Researcher: The target is a bacterial AraC-type arabinose-binding/dimerisation domain-containing protein.

Target sequence: MVTTYIDTTQCPRRELPGRQGEVAEIVDKNLCGAENVVGMLRWLGEGERFETESLGDRHQLIYFMEGDGVLTLENKKYPVSKGSGIYLGPSETAGIAQAGIAPVMLFHLIVRKEGKNAL

Starting minibinder: NEEREFNERLLEAVKAMKEFLKDGKEKGLIIPYDKRDKEAKEAIKAFMKFLDAYEKQLEEKLKQ

Modelled complex:
Amino acid sequence: MVTTYIDTTQCPRRELPGRQGEVAEIVDKNLCGAENVVGMLRWLGEGERFETESLGDRHQLIYFMEGDGVLTLENKKYPVSKGSGIYLGPSETAGIAQAGIAPVMLFHLIVRKEGKNAL
Amino acid sequence: NEEREFNERLLEAVKAMKEFLKDGKEKGLIIPYDKRDKEAKEAIKAFMKFLDAYEKQLEEKLKQ
């Protein structure tokens, strides 16, 4: 029997261009009962930011694990920090920027309807 | 050690995310989902299944 043992601290972190921070995809994508859910960790250092993609069949859940940031939703801004949670439905997008003193670390989940994405 | 501490922080996040999805009563959840939206409800179920499985995996790993 082959047991897939995945250590999240060993997931490759890759830097995104344009000062969008770093991302590491959680490689254990076949967790029981969640075949189309992709999990990733994101880090935003000073001045870094990213925008979620507007994918019409995606649902997203974001949890801020560490740091201080600002969530921009259309024309509204919300301060976010450890303990903040965000749900985005299809066609909803948000901008997330590190702000203040502490770098941001967040957990980002996406439900992928069948087929591939973002890879 | 550093790896264990990181996994403990992940477990904390997983548990918090599960709380956000229970019953739709979330402090700190800035954008709630529409509980009447069938696709949103299915997505929430998928998130919960993933989080529950990951929680168990993290708990097992932390026992080592």
């Amino acid at each position: 029997m082959v047991t897939t043992y995945i250590d999240t601290t060993q997931c490759p972190r890759r830097e995104l261009p344009g000062r969008q921070g770093e991302v590491a995809e959680i490689v254990d994508k076949n967790l029981c009962g969640a075949e189309n859910v992709v999990g990733m960790l994101r880090w935003l250092g000073e001045g870094e930011r990213f925008e979620t993609e507007s994918l019409g069949d995606r649902h997203q859940l974001i949890y801020f694990m560490e740091g201080d940031g600002v969530l921009t939703l259309e024309n509204k801004k919300y301060p976010v920090s450890k303990g903040s949670g965000i749900y985005l439905g299809p066609s909803e997008t948000a901008g997330i920027a590190q702000a203040g003193i502490a770098p941001v670390m967040l957990f980002h989940l996406i439900v992928r309807k069948e087929g591939k994405n973002a890879l | 050690n550093e790896e264990r501490e990181f996994n403990e922080r992940l477990l904390e996040a997983v548990k918090a995310m599960k709380e956000f999805l229970k019953d739709g009563k979330e402090k700190g959840l800035i954008i709630p989902y529409d509980k009447r939206d069938k696709e949103a409800k299915e997505a929430i179920k998928a998130f919960m299944k993933f989080l529950d499985a990951y929680e168990k995996q993290l708990e097992e790993k932390l026992k080592q």

Modeller: The structures and outcomes discussed here are all computed predictions, unverified by measurement.

Researcher: What does I44V/F50I do to the starting binder?

Modeller: It ranks about the same, so the start remains the template. In the binder's second helix, V44 loses hold of target Y87. I50 keeps target V37 and trades L31 and L109 for C32. These smaller hydrophobic residues seem tolerated.

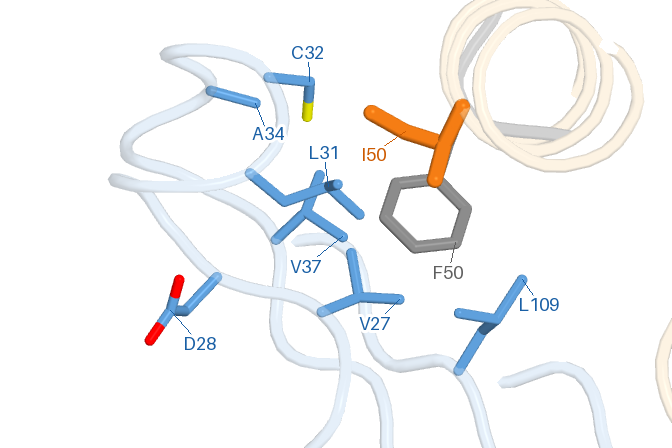
F50I beside target L31, C32, V37 and L109, with the old side chain gray, the new one orange and target residues blue. Each close-up shows one of several predicted models, with close polar atoms joined by dashes; some don't hold up in repeat predictions, and the text doesn't count them.

Researcher: And E3D/F50L/L51M?

Modeller: Computed binding goes down. D3, in the first helix, no longer sits near the like-charged target D7. L50 exchanges target V37 for V27, and M51 keeps target L109. These modest shifts don't explain the decline.

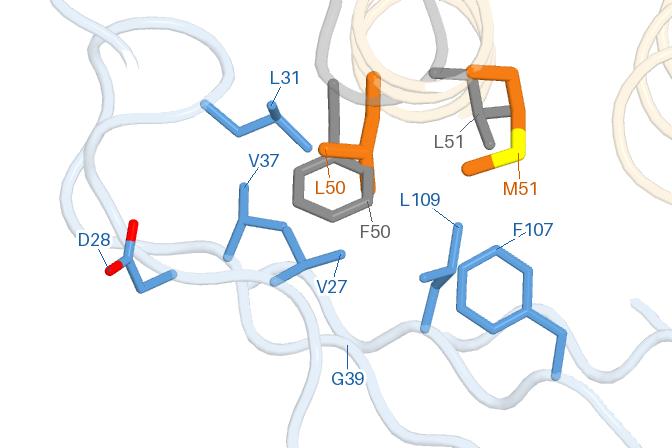
F50L/L51M near target V27, L31, V37 and L109.

Researcher: How does R9H/M17Y/I30V fare?

Modeller: It ranks far lower. H9 replaces a salt bridge to target E66 with a hydrogen bond. Y17 keeps methionine's neighbours, target L61, Y63, F107 and L109, and adds backbone hydrogen bonds, but may be too bulky there. In the binder's loop, V30 loses packing against target L71 and Y78 and a backbone hydrogen bond to G85.

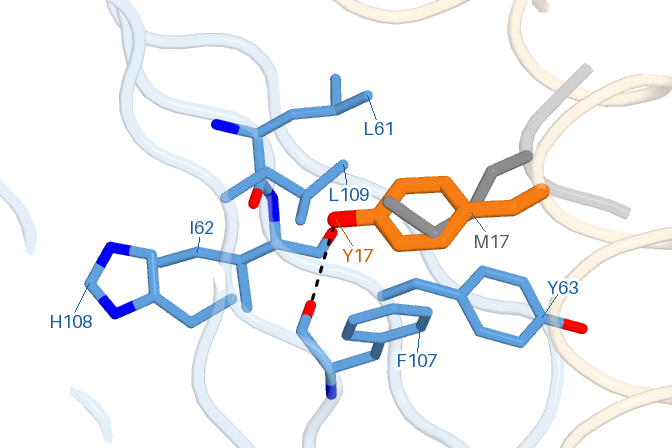
M17Y among target L61, Y63, F107 and L109.

Researcher: What about R9E/F20Q/K35L?

Modeller: The modelled interface improves, and this variant becomes the template. Q20, in the first helix, stays against target Y63 and hydrogen-bonds to the G83 backbone. Loop residue L35 reaches target Y87, which lysine didn't hold, and binder I30 gains a backbone hydrogen bond to that tyrosine. These gains may outweigh E9 facing target E66 with a like charge.

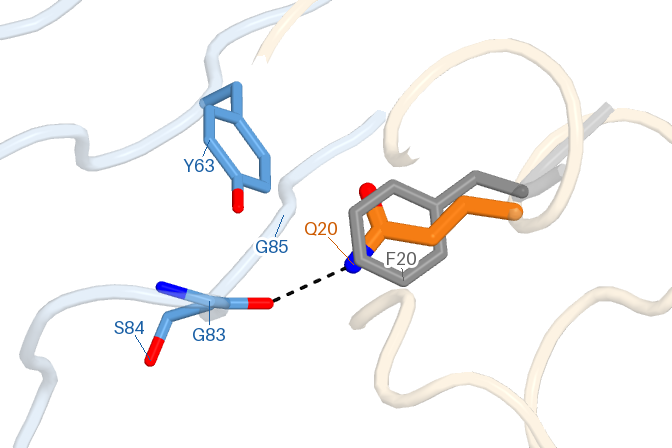
F20Q beside target Y63, G83, S84 and G85.

Researcher: What happens with E3K/M17F/K49Y/Q57L?

Modeller: Predicted affinity is much lower. F17 loses target F107 and L109, suggesting that a rigid ring fits less well than flexible methionine. In the second helix, L57 cannot keep glutamine's hydrogen bond to the target I6 backbone, while Y49 settles against target C32. K3 still touches target T9.

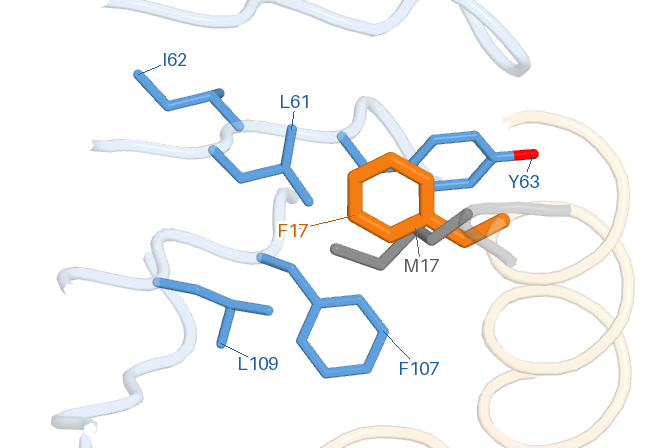
M17F with target L61, I62, Y63, F107 and L109.

Researcher: And E2K/F6M/A46D/L51F?

Modeller: Computed binding goes up, making this the template. In the second helix, F51 reaches target L61 as well as L109, plausibly filling the hydrophobic surface better, and D46 hydrogen-bonds to target N36. In the first, M6 keeps target L41 and M105 while shifting from T8 to T9, which K2 only grazes. No single replacement can be credited.

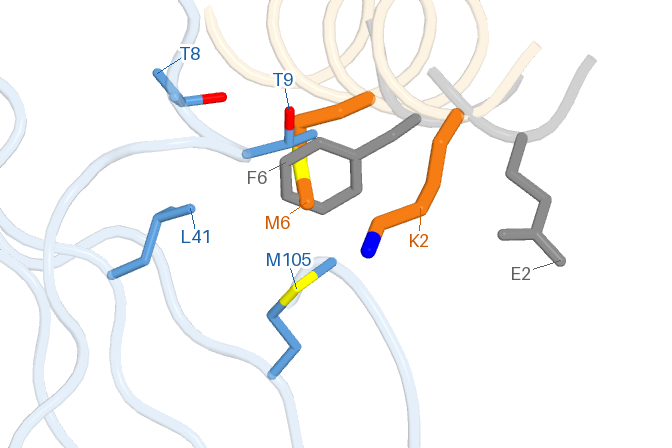
F6M and E2K near target T8, T9, L41 and M105.

Researcher: What does L10F/L35E/A53T give?

Modeller: A variant that ranks lower. F10 adds target T9 and L41 to its packing, and T53 meets target L31, but E35 lets go of target Y87. Binder E3 also loses target Y5 and D7. A charge may suit the aromatic face of Y87 less well than leucine.

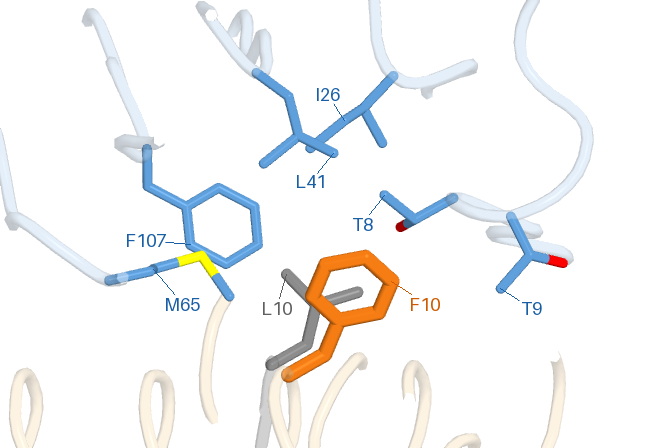
L10F among target T8, T9, L41, M65 and F107.

Researcher: How about E9K/L29F/F47M?

Modeller: Predicted affinity is essentially unchanged, and the template stays. K9 restores the salt bridge to target E66. In the loop, F29 trades target I86 and Y87 for L61 and Y63. In the second helix, M47 keeps phenylalanine's partners, including target L61, Y87 and L109. Gains and losses could be cancelling.

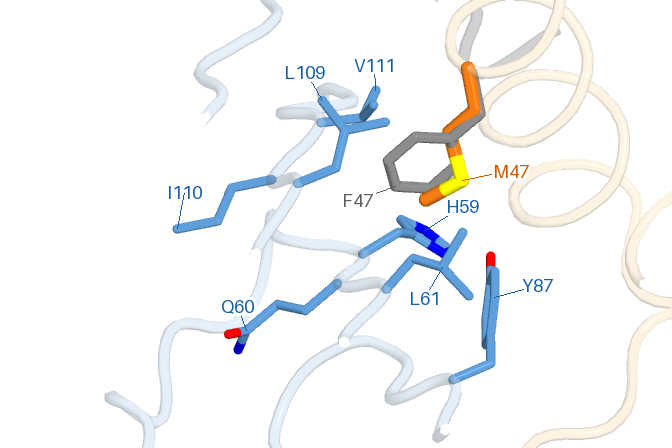
F47M against target H59, L61, Y87, L109 and V111.

Researcher: And Q20E/L29K?

Modeller: The modelled interface deteriorates sharply. E20 loses target Y63 and the hydrogen bond to G83, where glutamine's amide can donate and a carboxylate cannot. K29 leaves target G85, I86 and Y87. Charges probably suit this stretch poorly, since burying them costs their contact with water.

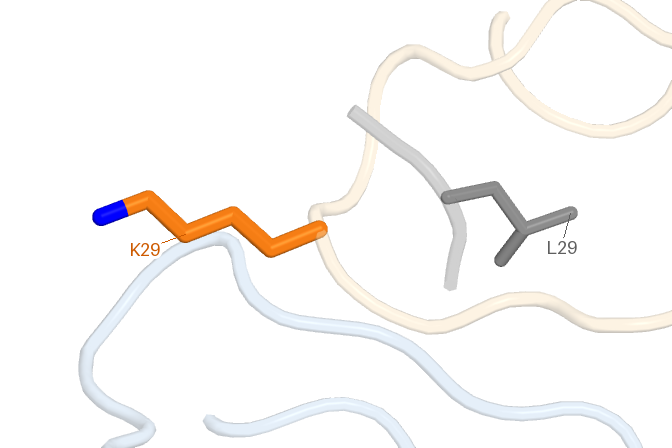
L29K, with the old binder laid onto the new pose and no target residue close enough to draw.

Researcher: What comes of E12Y/M17Q/Y54D/Q57I?

Modeller: Computed binding drops steeply, and none of the new residues holds a steady contact. Y12 gives up the salt bridge to target K82, and I57 the hydrogen bonds to target T3 and T4. Q17 and D54 put polar groups where methionine and tyrosine covered target F107, which probably undermines the hydrophobic core.

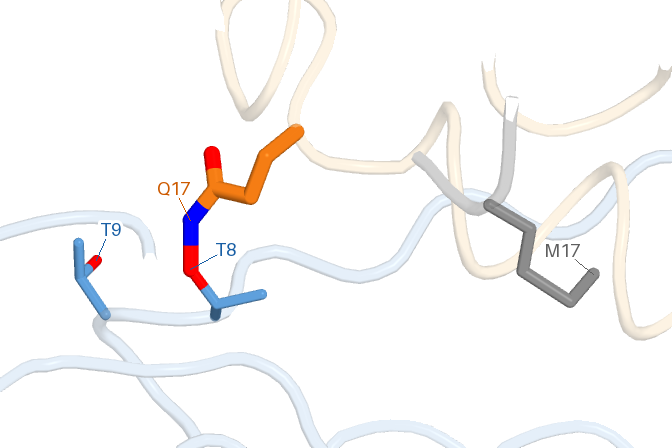
M17Q with target T8 and T9, the old binder laid onto the new pose.

Researcher: And L10I/M17S/K49R?

Modeller: It ranks much lower. I10 keeps target T8 but loses M65 and F107. S17 only brushes target Y63, and R49 hardly reaches target C32 and G33. Serine is probably too short and polar to fill methionine's place.

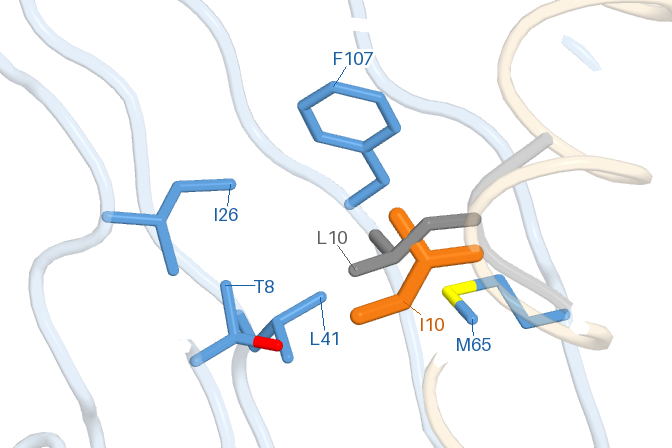
L10I near target T8, M65 and F107.

Researcher: What is the effect of E12Y/A13S/Y54F/Q57E?

Modeller: Predicted affinity is lower. F54 keeps target F107 and adds I6 and L31, but Y12 forfeits the salt bridge to target K82, S13 loses target M65, and E57 rests on target T4 without glutamine's hydrogen bonds. The lost polar interactions may outweigh the extra packing.

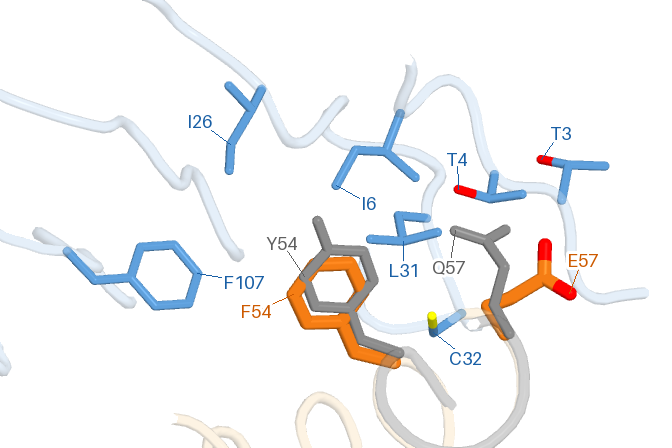
Y54F/Q57E near target T3, T4, I6, L31 and F107.

Researcher: And V14M/F51Y/Y54V/Q57L?

Modeller: The modelled interface deteriorates greatly. M14 gains a firmer contact with target F107, but the much shorter V54 loses that ring. Y51 keeps target L109 without L61, and L57 touches target I6 instead of hydrogen-bonding to T3 and T4. The second helix seems to lose both packing and polar anchoring.

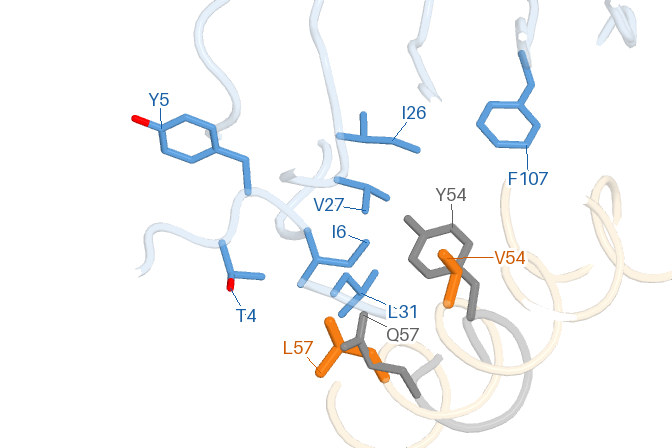
Q57L/Y54V near target T4, Y5, I6, V27 and F107.

Researcher: What about L29F/D37T?

Modeller: This variant ranks higher and becomes the template. F29 again lies against target L61, Y63 and G85, a surface well suited to a ring. Binder I31 and Y33 gain target Y87, although Q20 loses its hydrogen bond. Loop position 37 makes no steady contact before or after. F29 is the likelier contributor, but it brought no net gain alongside E9K/F47M, and T37 could act indirectly.

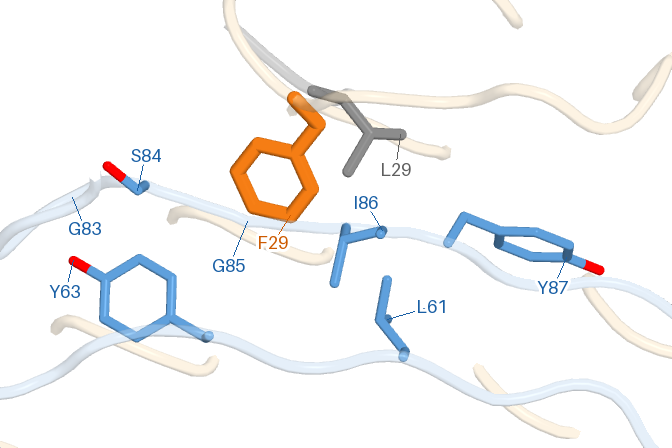
L29F beside target L61, Y63, G85 and Y87.

Researcher: How does E26A/I31K do?

Modeller: Computed binding goes down. Both replacements are in the loop, where position 26 has no steady target contact either way. K31 loses isoleucine's packing on target Y87, and binder F29 slips off target Y63. Losing hydrophobic cover on Y87 is a plausible cause.

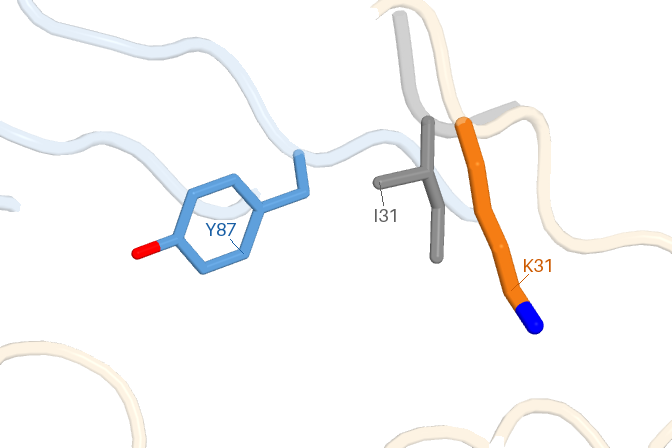
I31K beside target Y87.

Researcher: And L35R/E42A/K61M?

Modeller: Predicted affinity is lower. R35 leaves target Y87, as glutamate did at this position. In the second helix, A42 remains at the fringe of target K113, and M61 touches target Y5 just as lysine did. That points tentatively to the loss of leucine.

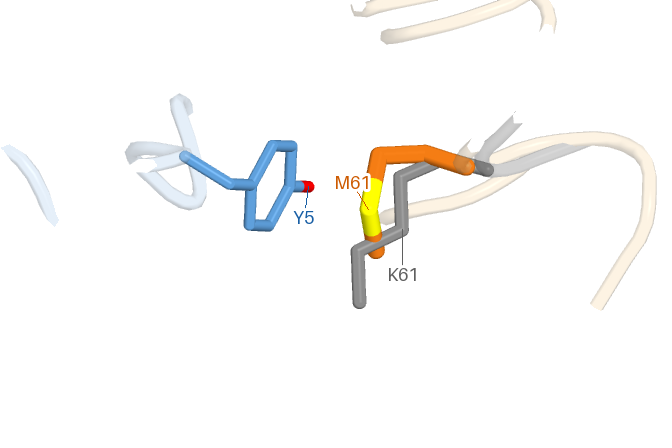
K61M beside target Y5.

Researcher: What does M17Y/F47Q do?

Modeller: It ranks far lower. Y17 hydrogen-bonds to the target backbone at I62 and I86 but loses F107 and L109. Q47 hydrogen-bonds to target Y87 and keeps V111, yet abandons H59, Q60, L61 and L109. Hydrogen bonds apparently don't repay the lost hydrophobic packing.

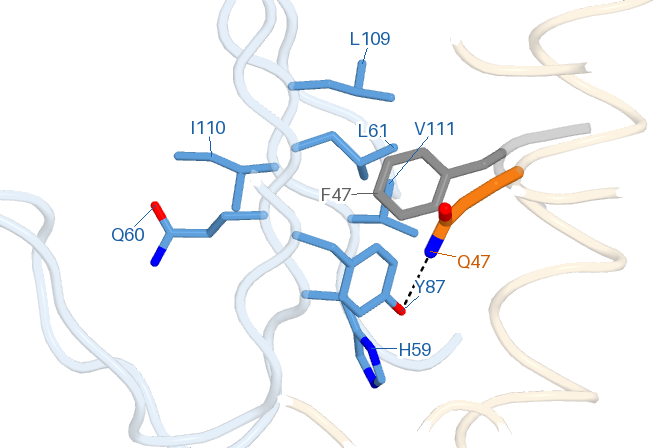
F47Q among target H59, L61, Y87, L109 and V111.

Researcher: Which design is best overall?

Modeller: The template formed with L29F/D37T, which also carries R9E/F20Q/K35L and E2K/F6M/A46D/L51F. It ranks far higher than the start, with a confidently predicted interface.

Final sequence: NKEREMNEELLEAVKAMKEQLKDGKEKGFIIPYDLRTKEAKEAIKDFMKFFDAYEKQLEEKLKQ

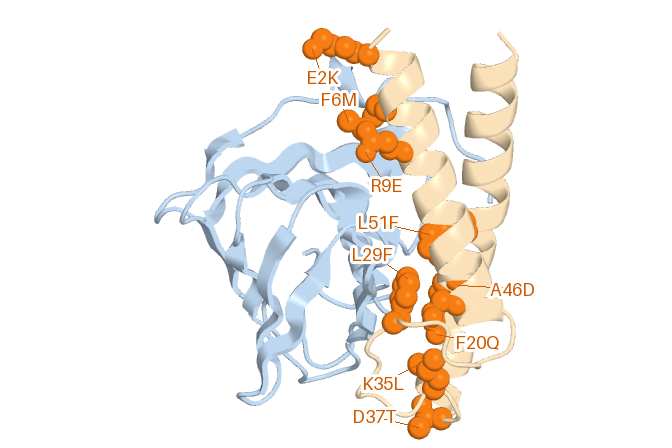
The final complex, with the target pale blue, the binder pale orange and side chains that differ from the start as orange spheres.

Researcher: What does this target want from a binder?

Modeller: The predictions favor hydrophobic cover over the target strands bearing L61, Y63, Y87, F107 and L109. Binder M17 looks central: every variant replacing it, with an aromatic or a polar residue, ranks far lower, though other replacements always came along. Position 47 suits phenylalanine or methionine, and positions 51 and 54 seem best served by F51 and a ring against target F107.

In the binder's loop, they favor F29, I30 with its backbone pairing to the target strand, and nonpolar I31 and L35 against target Y87. At the edges, they favor keeping Q57 hydrogen-bonded to target T3 and E12 paired with target K82, whereas a salt bridge from binder position 9 appears dispensable.

They argue against charges at binder positions 20, 29, 31 and 35, and against trading core packing for hydrogen bonds.